# A nanobody against the Archaeoglobales KEOPS Pcc1-like subunit

The starting design is a nanobody: QVQLVESGGGLVQPGGSLRLSCAASGIIDRIVPGGWYRQAPGKQRELVARSVSAGLTKYADSVKGRFTISRDNDKSTVYLQMNSLKPEDTAVYYCNIDAGRRGDYPLDESWGQGTQVTVSS

Its target is the Pcc1-like subunit of the KEOPS complex from Archaeoglobales: MDQFTGTFEFRLNSPEIVYKSLKPEEGEGIRSKAKIYLKGDALLLKLEAEDLTSFRASLNTWLRLIKICEEVLGYEY

The nanobody lies mostly across target helices. In CDR2, L56 nestles into a largely hydrophobic patch and S53 hydrogen-bonds to target S21. CDR1 pairs R30 with target E25, while CDR3 pairs D98 and E109 with target R64. Numbering is sequential along each chain, not by an antibody scheme.

All structures and outcomes here are computed predictions, untested by experiment. Each design is made from the best so far, the parent, and compared with it.

## L56F/L107T

Binder L56 touches target I17, S21, C69, V72 and L73, and binder L107 touches target T61 and L65. What happens when one leucine grows aromatic and the other turns small and polar?

The pair is computed to be strongly unfavorable, and no reliable pose emerges. Crowding at 56 or lost packing at 107 could be responsible.

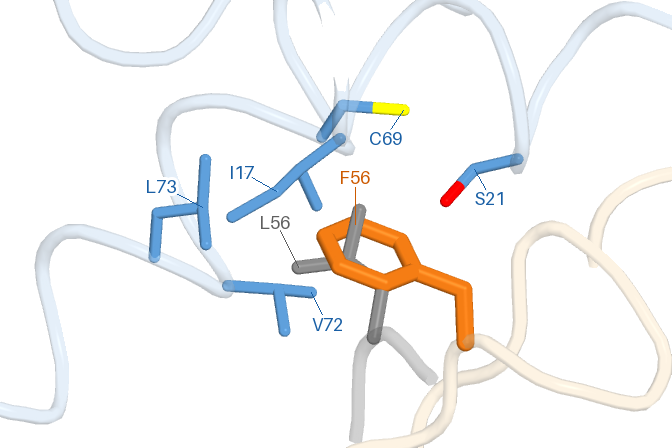
L56F, with the old side chain gray, the new one orange, and target I17, S21, C69, V72 and L73 blue. Dashes in these pictures mark polar contacts in a single prediction; the discussion ignores those that don't recur across predictions.

## R30K/D98L

Binder R30 contacts target P24 and E25, while binder D98 contacts target R64 and I68. How do these salt-bridging positions respond to lysine and leucine?

The prediction hardly moves, and the parent stays. K30 rests against target E25 and L98 against target R64, neither forming a salt bridge, so those bridges seem dispensable here.

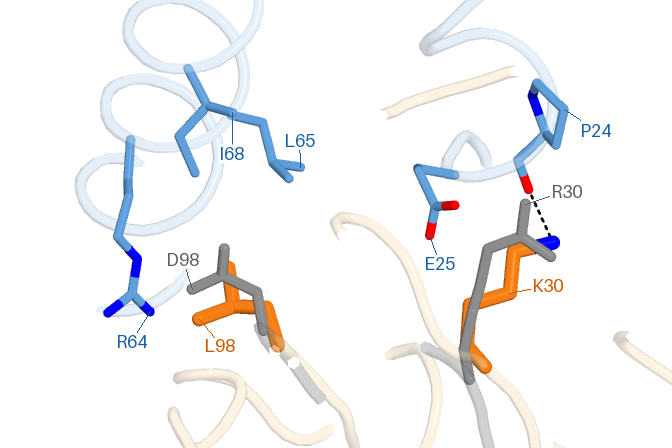
R30K/D98L with target P24, E25, R64, L65 and I68.

## D98Q

What if a neutral amide replaces the acid facing target R64 and I68?

The model finds binding about as likely. Q98 hydrogen-bonds to target R64, perhaps standing in for the salt bridge. The substitution is not kept.

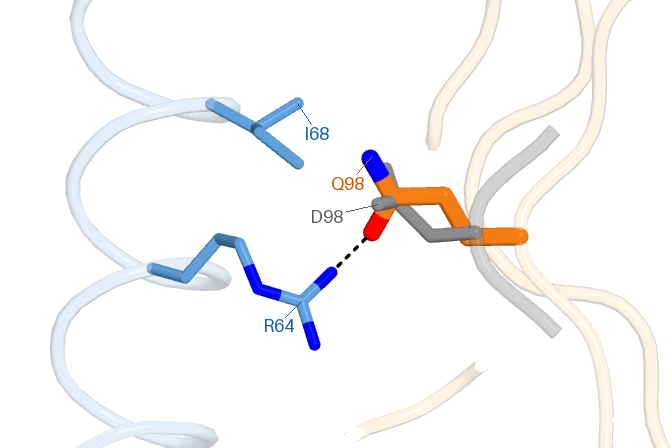
D98Q beside target R64 and I68.

## L56K/L107M

Can lysine take over the patch around target I17 and V72, with methionine replacing the leucine on target T61 and L65?

This design is far less likely to bind, by the model, and its placement is uncertain. Burying a charge at 56 is a plausible cost, though the methionine may contribute.

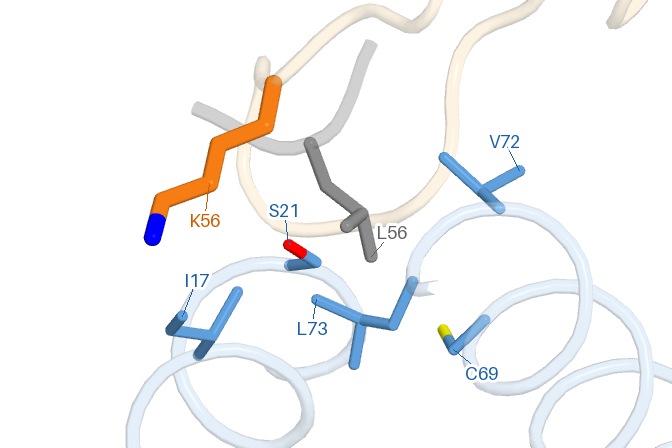
L56K laid onto the parent's pose, among target I17, S21, C69, V72 and L73.

## P106A

Binder P106 only grazes target A57 and T61. Does its rigid ring matter?

The substitution is computed to be neutral and is left behind. Alanine grazes the same residues, suggesting that the loop does not need proline's constraint.

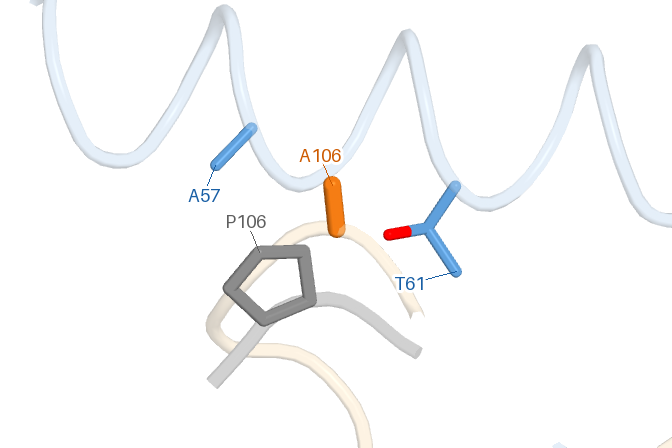
P106A near target A57 and T61.

## D104G

Binder D104 lies against target I30 and hydrogen-bonds to its backbone. What follows from removing the side chain?

Predicted binding becomes much less likely, with no dependable pose. Glycine may both release an anchor and loosen CDR3.

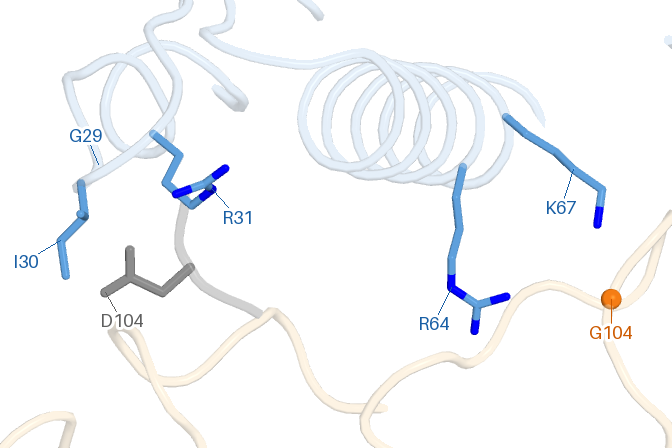
D104G laid onto the parent's pose, near target G29, I30 and R31.

## V32H/K58I

Binder V32 touches target E25, and binder K58 touches target V72. How do histidine and isoleucine fare in their places?

Together they are computed to be very unfavorable. The model cannot place the complex with confidence, so contacts cannot tell us which substitution is responsible.

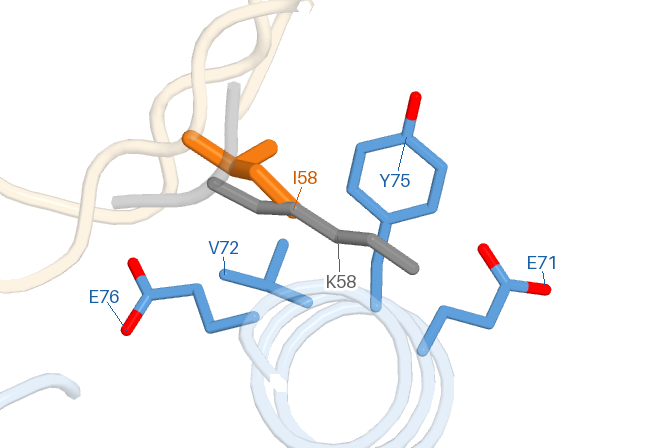
K58I with target E71, V72, Y75 and E76.

## P33V/Y105F

Binder P33 sits on target L65 and I68, whereas binder Y105 has no consistent partner. What comes of trading proline for valine and deleting tyrosine's hydroxyl?

The design is more likely to bind, by the model, and becomes the parent. V33 retains target I68, F105 meets target A57, S58 and T61, and binder S53 shifts its hydrogen bonding to target E25 and the S21 backbone. The added packing may help, but neither substitution is tested alone.

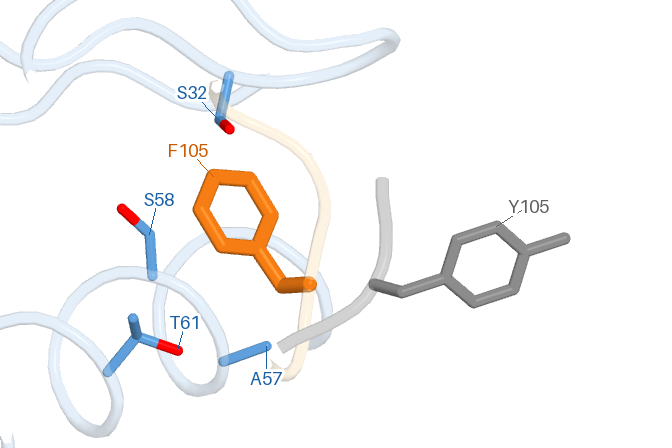
Y105F with target S32, A57, S58 and T61.

## G103I

Binder G103 now skims target E28 and G29. What does a branched side chain do here?

It leaves the computed outcome level, and the parent stands. I103 contacts target G27, E28, G29 and K33, but losses elsewhere, including binder E109's salt bridge to target R64, may offset this.

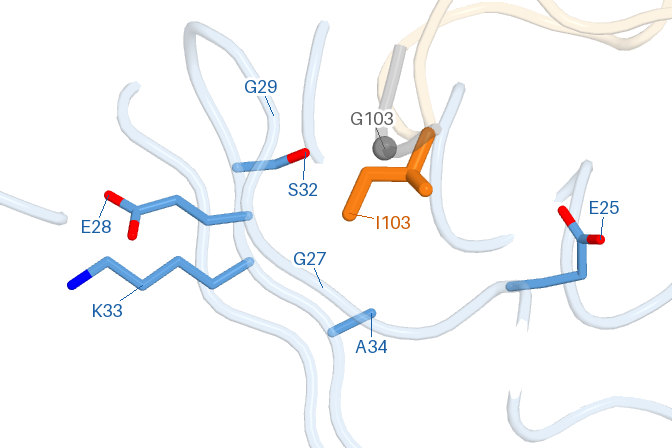
G103I near target G27, E28, G29 and K33.

## G103P/L107F

Suppose the glycine near target E28 and G29 becomes proline, and the leucine on target T61 and L65 becomes phenylalanine. What then?

The combination is computed to be unfavorable. P103 only brushes target S32, S58 and W62, and F107 scarcely reaches target T61. Lost leucine packing is one likely cost, and a stiffer loop could be another.

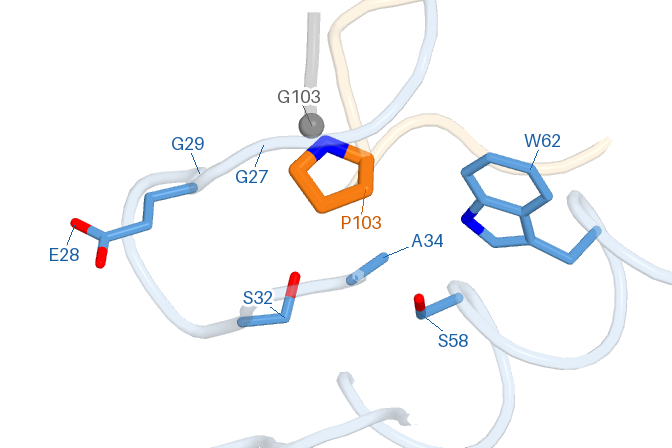
G103P near target S32, S58 and W62.

## L107K

Can lysine's long chain stand in for leucine against target T61 and L65?

By the model, this design is less likely to bind. K107 finds no lasting contact, which suggests that the site prefers a nonpolar side chain.

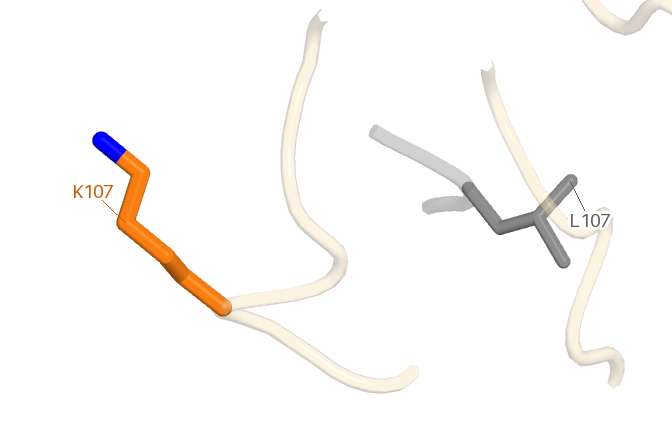
L107K, with the parent laid onto the new pose and no target residue near enough to draw.

## R30K/G55A

Binder R30 forms a salt bridge with target E25, and binder G55 has no regular contact. What do lysine and an added methyl group bring?

They are computed to be favorable, and both carry forward. K30 keeps the bridge and hydrogen-bonds to the backbone of target P24, while A55 brushes target I17. Binder V52 and S53 regain their original contacts with target C69 and S21. Either substitution could account for the gain.

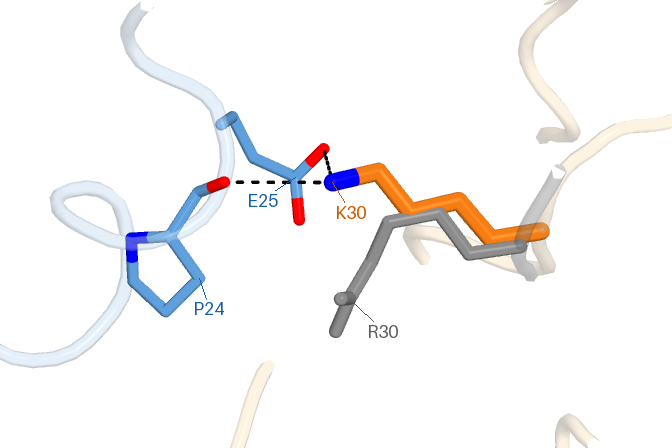
R30K beside target P24 and E25.

## G100L

Binder G100 makes no stable contact. How does leucine fare there?

Binding becomes more likely in the model, making this the new parent. L100 only lightly touches target E25 and T61, while binder V32 gains target L65. These contacts explain little; restricting the loop's flexibility may help.

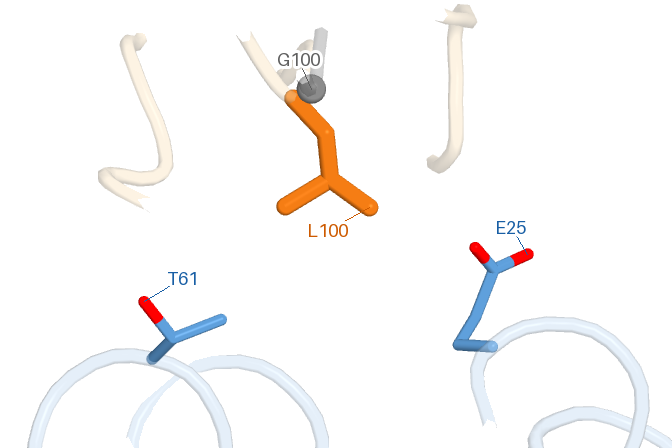
G100L near target E25 and T61.

## R50P/D98N

Binder R50 lies across target I68 and V72 and now pairs with target E71, despite the positive target R64 nearby. Binder D98 pairs with that R64. What if both binder charges go?

The computed effect is strongly unfavorable. P50 keeps only target V72, N98 touches target I68, and both salt bridges vanish. Since position 98 has tolerated other neutral residues, suspicion falls on proline, which may also distort the strand.

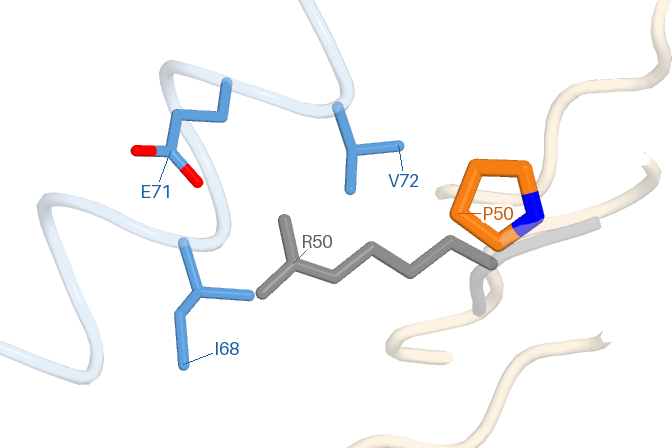
R50P with target I68, E71 and V72.

## T57I/F105Y

Binder T57 grazes target V72. Binder F105 now touches target E28 and G29, and its backbone hydrogen-bonds to target T61. What do isoleucine and a restored hydroxyl change?

The model sees little difference, so neither is kept. I57 remains marginal, and Y105 lies on target A57, S58 and T61. Either aromatic ring seems acceptable here.

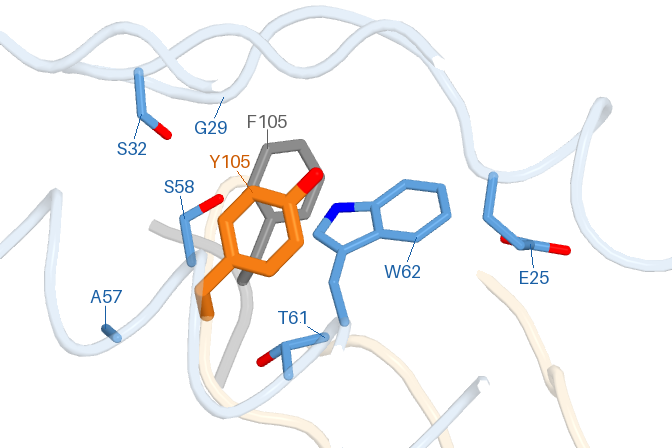
F105Y with target A57, S58, T61 and W62.

## L107H

Binder L107 now contacts target T61, R64 and L65. Can histidine fill that space?

The design is predicted to be far less likely to bind. H107 holds no contact, and binder F105 loses its backbone hydrogen bond to target T61. As with lysine, a polar replacement appears unable to reproduce leucine's fit.

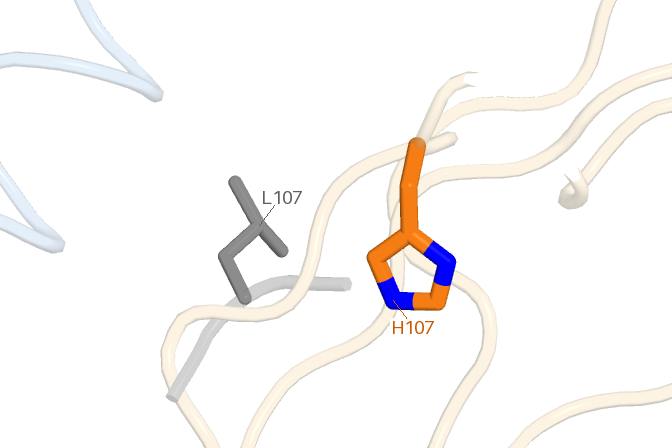
L107H, with the parent laid onto the new pose and no target residue within drawing range.

## P106E

Binder P106 just reaches target T61. What does glutamate do in its place?

The substitution is computed to be favorable and joins the parent. E106 rests on target A57, binder F105 gains target S58 and W62, and binder L107's backbone hydrogen-bonds to target R64. With no new salt bridge, better seating of the loop is a plausible reason. Alanine was neutral in an earlier parent, so removing proline may not be enough.

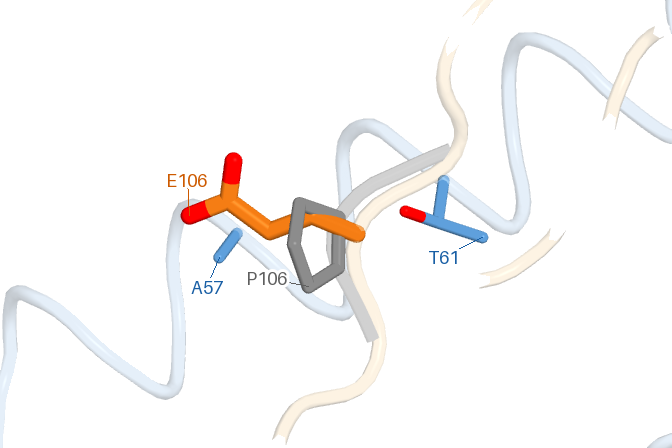
P106E beside target A57 and T61.

## R50L

Binder R50 still spans target I68 and V72 and pairs with target E71. Would a purely hydrophobic side chain serve?

By the model, binding is much less likely. L50 hardly reaches target I68 and V72, the salt bridge disappears, and neighboring CDR2 contacts shift. Arginine probably supplies both reach and charge, which leucine and proline lack.

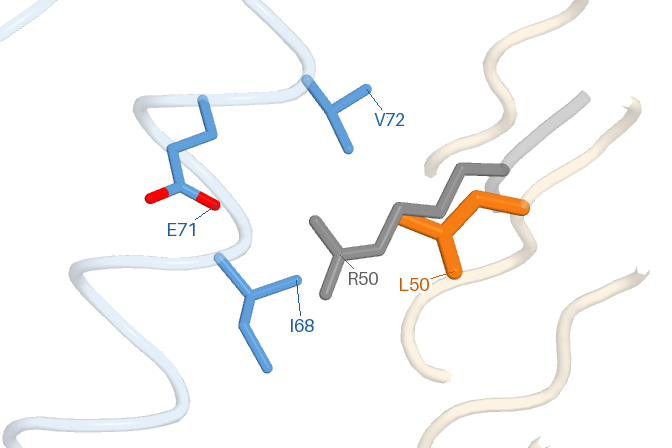
R50L with target I68, E71 and V72.

## R30K/P33V/G55A/G100L/Y105F/P106E

The best design combines these substitutions: QVQLVESGGGLVQPGGSLRLSCAASGIIDKIVVGGWYRQAPGKQRELVARSVSAALTKYADSVKGRFTISRDNDKSTVYLQMNSLKPEDTAVYYCNIDALRRGDFELDESWGQGTQVTVSS

It is computed to be far more likely to bind than the starting design, and its interface is predicted with confidence.

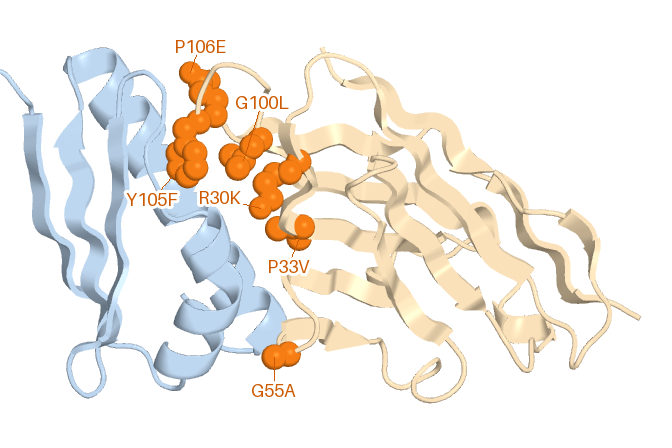
The final complex, with the target pale blue, the binder pale orange and the substituted side chains as orange spheres.

What, then, does this target want? The predictions favor leucine at binder 107, against target T61, R64 and L65, and a long, positive arginine at binder 50, reaching across target I68 and V72 to E71. They also favor keeping binder L56 in the patch around target I17, C69 and L73, although that evidence comes only from paired substitutions. Binder D104 appears worth keeping too, even though it is not among the main final contacts.

Around these, the model favors a positive residue at binder 30 facing target E25, an aromatic ring at binder 105 near target T61, and leucine and glutamate at binder 100 and 106. Binder 98 seems permissive. The predictions argue against polar or aromatic replacements for binder L56 and L107, shorter neutral residues at binder 50, glycine at binder 104, and the V32H/K58I pair.